A single exposed methionine gives this site its character: flexible and greasy, it sits among alanines, valines and a phenylalanine, with lysines and glutamates around the edge. The target is the Holliday junction resolvase RuvC from Bacteria candidate phyla, possibly only one domain of it; RuvC enzymes cut the four-way DNA junctions formed during recombination. Everything below, structures and rankings alike, was computed by a model that scores predicted interfaces, and nothing was measured in a laboratory.

Target sequence: MKIYIDQSSKIEYTSKHTVIAYANSKQKAILIEAREKQKVEKMFREAKKPYIFRYKTLAILIYLLIKNDLPKISSIIIDKEYIGKEPLIKDFLIQIIRKKTNSKITQDDISFQLIGKHNKAHEVAINVFRKKTSANKIITAEDVAPFVV

The binder was a 93-residue miniprotein. Its starting sequence: SEEEEELAQDITLLALVFAFFLSTPPPEMSGAQQATHRAYAARISAMIERLQRGEGTLAERRRYLNRAQEVVVQFRDFQSAVRAENERRRQQQ

The two are predicted to dock like this:
């Protein structure tokens, strides 16, 4: 299946929680609380990699969102949030997928587009962000930590 | 070099992951689980210390870092299984 992925709010806004969601014929969302994002950011800052934090964390969260559905996913379309950093985010995501799974997803199967607010992935993300619906899973810094290296 | 600096940063990240999230034991472990936890923690600590000494070529050190990361994942999985077992036991009361 082809999936669209959107986030609300930006990962680097560490005073707010972040929701990553996908939608097509199926929909799913994960949420990471602001305090958990701050723990992840602290690790990257202390390791002298502060500018990598948002891009690597986005890739990790996308993986955690989709990992159990990967055998059914043929194409991933990610909202353009970080203009100019699409190759970096894609590289992080591909490396995680290849290290952790047997998926055949390649660079060509992952793309970035401006996803408007009429897209179902946006609707799913914003409704969870505003607490109108529940995330399928709450992600902690402990869930992210195995993938930061 | 840039590659050496990146390797040093990744070693620091691994050490922080261990220190912040993995070194504290889960509650309600059996004696056997406690022994397993201690063995993992000791092994990972020794691997991080060796990485921090900087022994070997860049390729050898990167390969060893990847191995250490695999052991960290195994330890995380072990701790998750302990917590899941404890949750299941509490729900059966």
């Amino acid at each position: 299946m082809k999936i669209y992925i959107d986030q609300s709010s930006k990962i680097e806004y560490t005073s707010k929680h972040t929701v990553i969601a996908y939608a097509n014929s199926k929909q799913k969302a994960i949420l990471i609380e602001a305090r958990e994002k701050q723990k992840v950011e602290k690790m990257f800052r202390e390791a002298k990699k502060p500018y990598i934090f948002r891009y690597k964390t986005l890739a990790i969260l996308i993986y955690l969102l989709i990992k159990n559905d990967l055998p059914k996913i043929s194409s991933i379309i990610i909202d353009k949030e970080y203009i100019g950093k699409e190759p970096l985010i894609k590289d992080f995501l591909i490396q995680i997928i290849r290290k952790k799974t047997n998926s055949k997803i390649t660079q060509d199967d992952i793309s970035f587009q401006l996803i408007g607010k009429h897209n179902k992935a946006h609707e799913v993300a914003i409704n969870v962000f505003r607490k109108k619906t529940s995330a399928n899973k709450i992600i902690t810094a402990e869930d992210v930590a195995p993938f930061v290296v | 070099s840039e590659e050496e600096e990146e390797l040093a940063q990744d070693i620091t990240l691994l050490a922080l992951v261990f220190a912040f999230f993995l070194s504290t034991p889960p509650p309600e472990m059996s004696g056997a689980q406690q022994a397993t936890h201690r063995a993992y923690a000791a092994r990972i600590s020794a691997m991080i210390e060796r990485l921090q000494r900087g022994e070997g070529t860049l390729a050898e050190r990167r390969r060893y870092l990847n191995r250490a990361q695999e052991v960290v994942v195994q330890f995380r999985d072990f701790q998750s299984a302990v917590r899941a077992e404890n949750e299941r036991r509490r729900q059966q009361q």

The methionine is the target's M43. In the starting model, the binder's helix 1 lay over it, with L13, L16, F20 and F21 all touching it. L13 also reached the target's F44, A47 and V148, V17 met A145, and L14 met V149. At one end of the helix, the binder's Q9 and D10 faced the target's K48 and K49. Helix 3 added L65 and Q69 near V149, and R76 beside E142, D143 and P146.

The first mutation was L16F, in the middle of helix 1, where the binder's leucine packed against the target's M43 and E46. The mutant ranked far lower than the parent sequence, and the model no longer settled on a confident placement. Phenylalanine is also hydrophobic, so the likelier problem was the size of its ring.

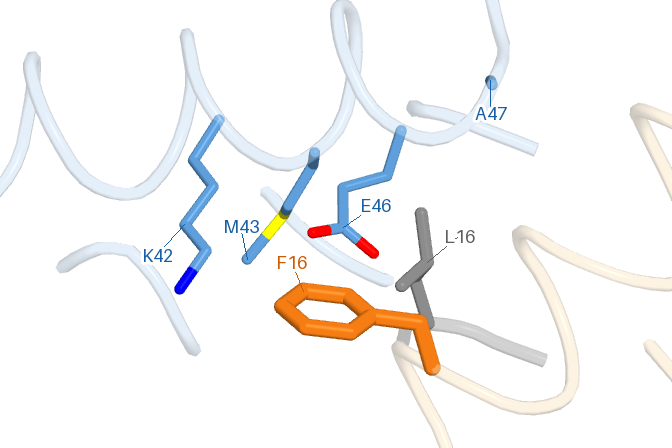
Close-up of L16F, with the old side chain in gray, the new one in orange and the target's K42, M43, E46 and A47 in blue. Here and below, any dashes link polar atoms that lie close in one sampled model; the text goes by what most predictions agree on, which may be fewer bonds.

Next came D10S, near the start of helix 1. The aspartate had formed a salt bridge with the target's K49. With serine there, the mutant ranked far lower than the unchanged parent sequence, again without a reliable pose. Serine carries no charge, so it could not replace the salt bridge, which probably contributed to the drop.

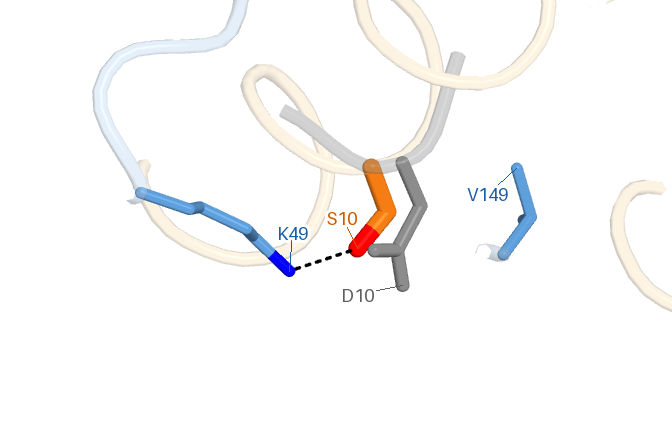
Close-up of D10S beside the target's K49 and V149.

V17G altered a helix 1 valine that packed on the target's A145. This mutant also ranked far lower, and its predicted docking became uncertain. Glycine has no side chain to offer a hydrophobic surface, which probably cost the binder its hold there. The parent sequence stayed as it was.

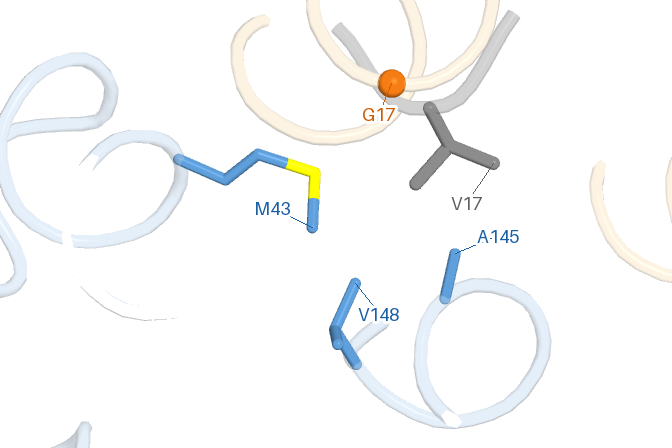
Close-up of V17G, laid onto the earlier design's pose, with the target's M43, A145 and V148.

Q9E changed the binder residue that packed on the target's K48 and K49 and hydrogen-bonded to the backbone of K48. The mutation brought a negative charge to two lysines, a pairing that would ordinarily look favorable. Even so, the mutant ranked far lower than the parent sequence and had no dependable pose. The contacts do not explain why.

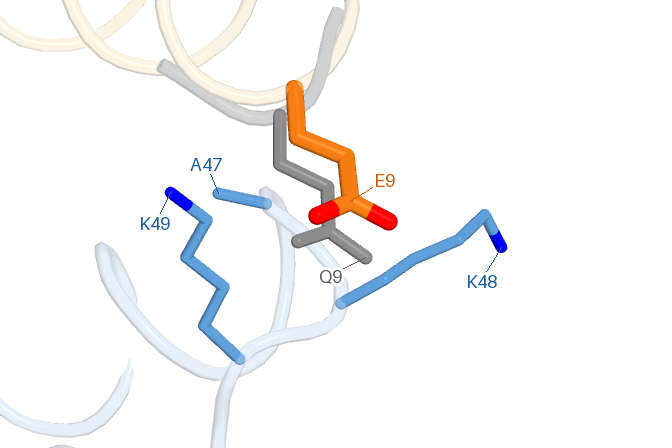
Close-up of Q9E, with the target's A47, K48 and K49.

F21I addressed the second of two neighboring phenylalanines in helix 1. F21 had packed on the target's K39, M43, A141, E142 and A145. The mutant ranked far higher and became the new parent sequence. I21 itself made no steady contact with the target. Instead, the adjacent F20 now also packed on K39, A141 and E142, while R76 lost its salt bridge with D143. Perhaps the smaller isoleucine left room for F20 to take over this surface.

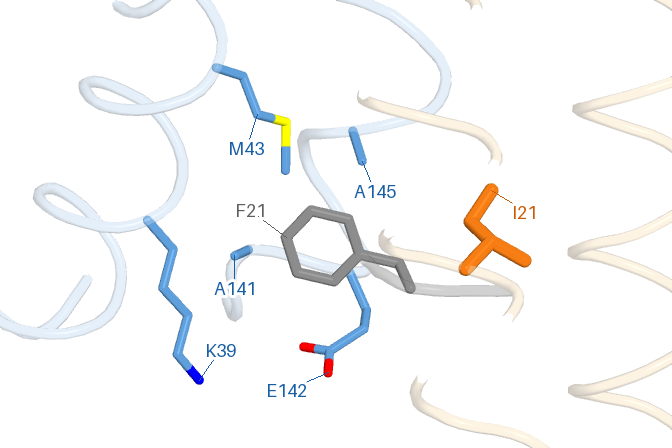
Close-up of F21I, with the target's K39, M43, A141, E142 and A145.

With I21 in place, T24S tested the loop after helix 1, where the binder's threonine made only slight contact with the target's E142. The mutant ranked level with the parent sequence, which was kept. Serine had the same marginal contact, as might be expected of a swap between two small hydroxyl-bearing residues.

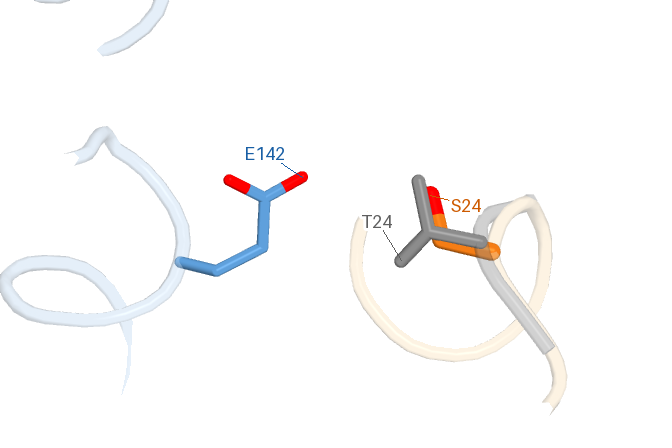
Close-up of T24S beside the target's E142.

L16F was then tried again in the new parent sequence, where L16 touched the target's M43, E46 and A47. It ranked far lower once more. This time there was a pose to inspect: F16 kept only E46, and losses spread to L13, F20 and L65, although V17 gained V148 and V149. The bulkier ring again seems a poor substitute for leucine.

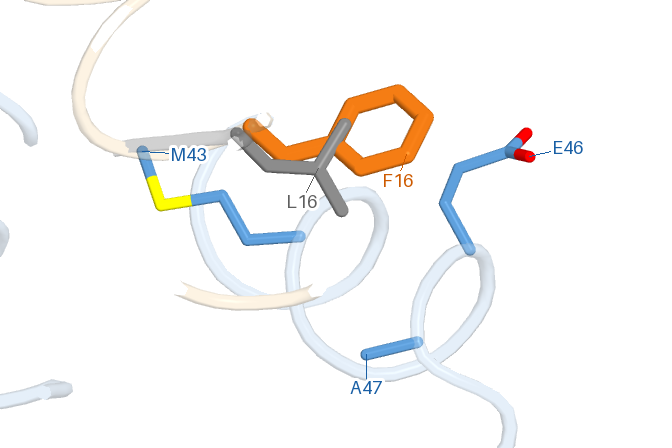
Close-up of L16F in the newer parent sequence, with the target's M43, E46 and A47.

L13A shortened the helix 1 leucine that packed on the target's M43, F44, A47, V148 and V149. The mutant ranked far lower than the parent sequence, and the model lost its confident placement. Alanine is hydrophobic but small, so it probably left much of this greasy surface uncovered.

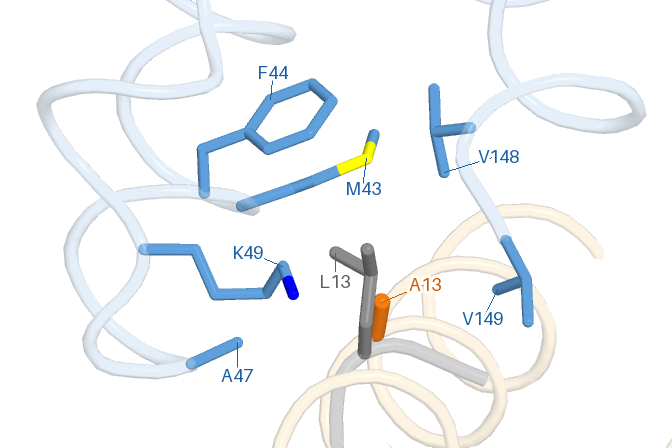
Close-up of L13A, laid onto the earlier design's pose, with the target's M43, F44, A47, K49, V148 and V149.

F20L replaced the remaining phenylalanine of the pair, which packed on the target's K39, M43, A141, E142 and A145. It ranked about level with the parent sequence, so nothing was carried forward. L20 kept only M43 and A141, while the binder's T24 gained a hydrogen bond to E142. Leucine may retain enough hydrophobic bulk to serve here, even with fewer contacts.

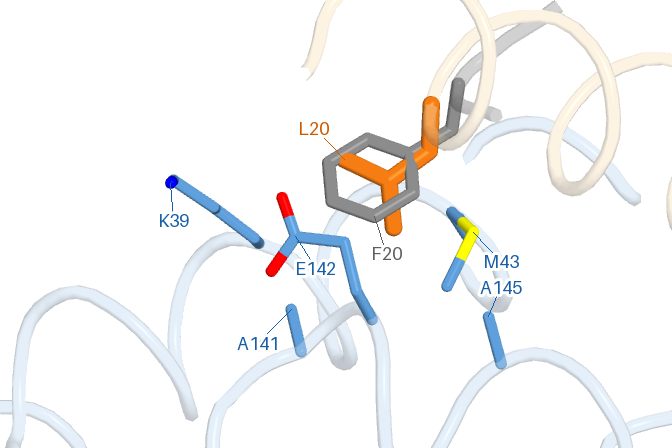
Close-up of F20L, with the target's K39, M43, A141, E142 and A145.

Q69P moved to helix 3. The glutamine had hydrogen-bonded to the target's K99 and to the backbone of P146 and V149, and had packed on V149. The mutant nevertheless ranked level with the parent sequence, which remained in use. P69 kept only the packing on V149; elsewhere, V17 gained V148, T24 gained a hydrogen bond to E142, and L65 lost V149. Proline often disturbs helices, and the contacts do not show why it was tolerated.

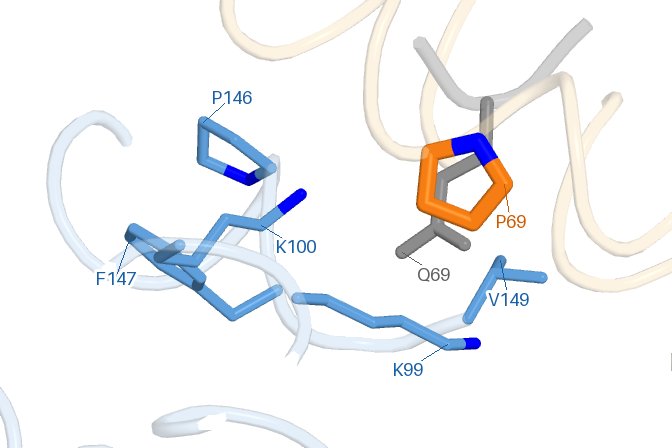
Close-up of Q69P, with the target's K99, K100, P146, F147 and V149.

V17I returned to the helix 1 valine on the target's A145, this time making it larger. The mutant ranked far lower than the parent sequence. I17 held A145 and added V148, and T24 gained a hydrogen bond to E142, but L13 lost V149. The extra bulk may have fitted poorly, though the contacts alone would not have foretold so large a drop.

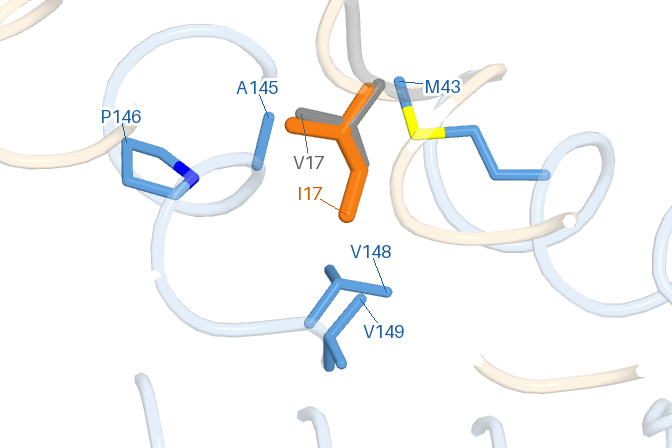
Close-up of V17I, with the target's M43, A145, P146, V148 and V149.

R76H exchanged a helix 3 arginine that packed on the target's E142 and P146. The mutant ranked higher and became the parent sequence. H76 hydrogen-bonded to the backbone of E142 and still packed on P146, while the binder's R83 formed a salt bridge with E142. V17 gained V148 and V149, but L13 and L65 each lost V149, and Q69 lost its hydrogen bond to the backbone of P146. The smaller histidine may simply have suited this spot better, within a wider rearrangement.

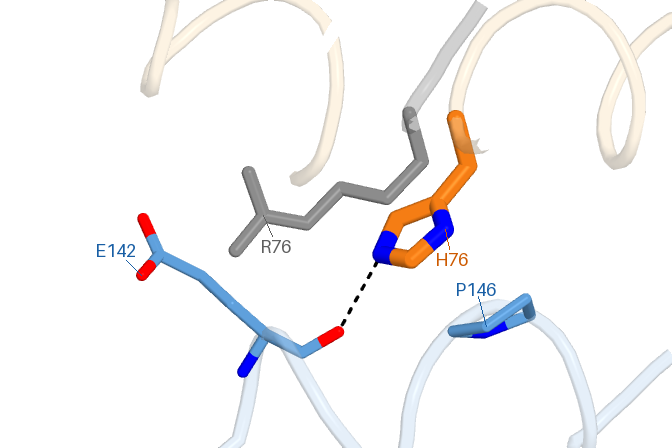
Close-up of R76H beside the target's E142 and P146.

V17I was repeated with H76 present, when the valine already packed on the target's A145, V148 and V149. It ranked lower, though by less than before, and was not kept. I17 touched the same three residues, so the contact list does not explain the loss; a slightly oversized side chain is one possibility.

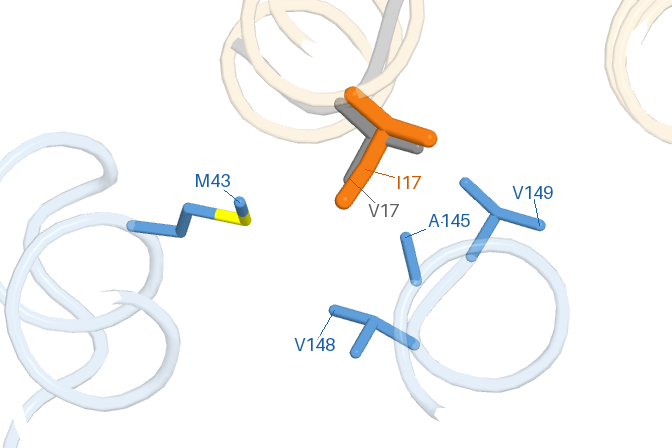
Close-up of V17I in the newer parent sequence, with the target's M43, A145, V148 and V149.

T24N revisited the loop, where the binder's threonine now both packed on the target's E142 and hydrogen-bonded to it. The mutant ranked about level with the parent sequence, which was retained. N24 made only slight contact with E142, which suggests that the threonine's hydrogen bond carried little weight in the prediction.

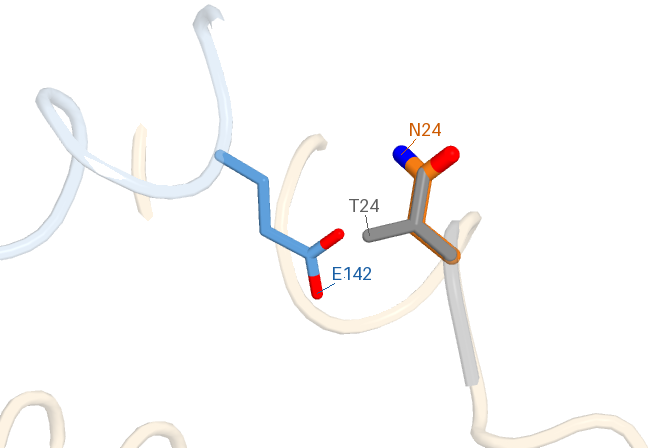
Close-up of T24N beside the target's E142.

L14W placed a large aromatic residue where a helix 1 leucine packed on the target's V149. The mutant ranked far lower than the parent sequence, and its pose was no longer reliable. Tryptophan is much bulkier than leucine, and probably too large for this position.

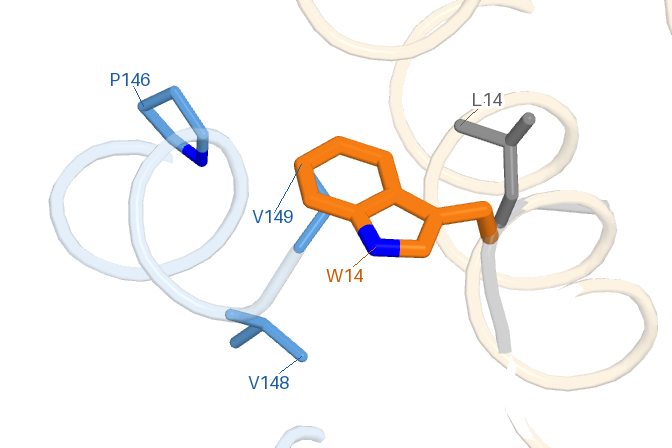
Close-up of L14W, laid onto the earlier design's pose, with the target's P146, V148 and V149.

The best design therefore carried F21I/R76H and was predicted to rank far higher than the start. Final binder sequence: SEEEEELAQDITLLALVFAFILSTPPPEMSGAQQATHRAYAARISAMIERLQRGEGTLAERRRYLNRAQEVVVQFHDFQSAVRAENERRRQQQ

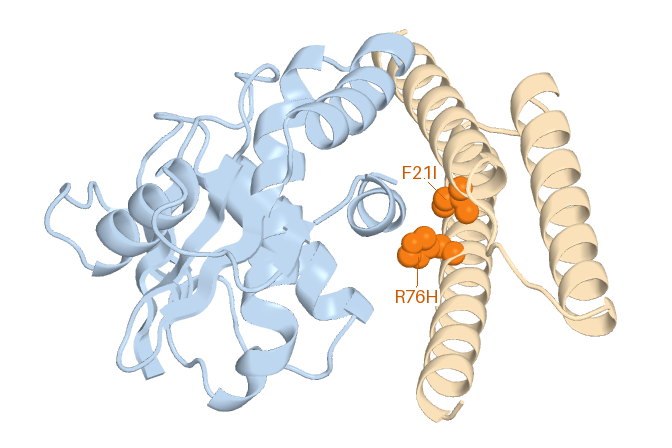
The whole final complex, with the target in pale blue, the binder in pale orange and the changed side chains, I21 and H76, as orange spheres.

For this target, the predictions favor a binder helix whose greasy face covers M43 and its neighbors without crowding them. Leucine is favored at 13, 14 and 16: trimming L13 to alanine, or putting aromatic rings at 14 or 16, ranked far lower. Position 17 favors valine, since both glycine and isoleucine ranked lower. Position 20 needs a sizeable hydrophobic residue, with phenylalanine and leucine about equal, while its neighbor at 21 did better as isoleucine than as a second phenylalanine. At the lysine end, the predictions favor keeping D10 opposite K49 and an uncharged glutamine at 9; lysines nearby did not make every added negative charge welcome. Beside E142 and P146, histidine at 76 was preferred to arginine, though other contacts shifted with it. Positions 24 and 69 tolerated the changes tried, so their hydrogen bonds look less decisive than the hydrophobic core. What to avoid, on these predictions, is extra bulk along the tightly packed helix, lost hydrophobic cover over M43, and the loss of the charge facing K49.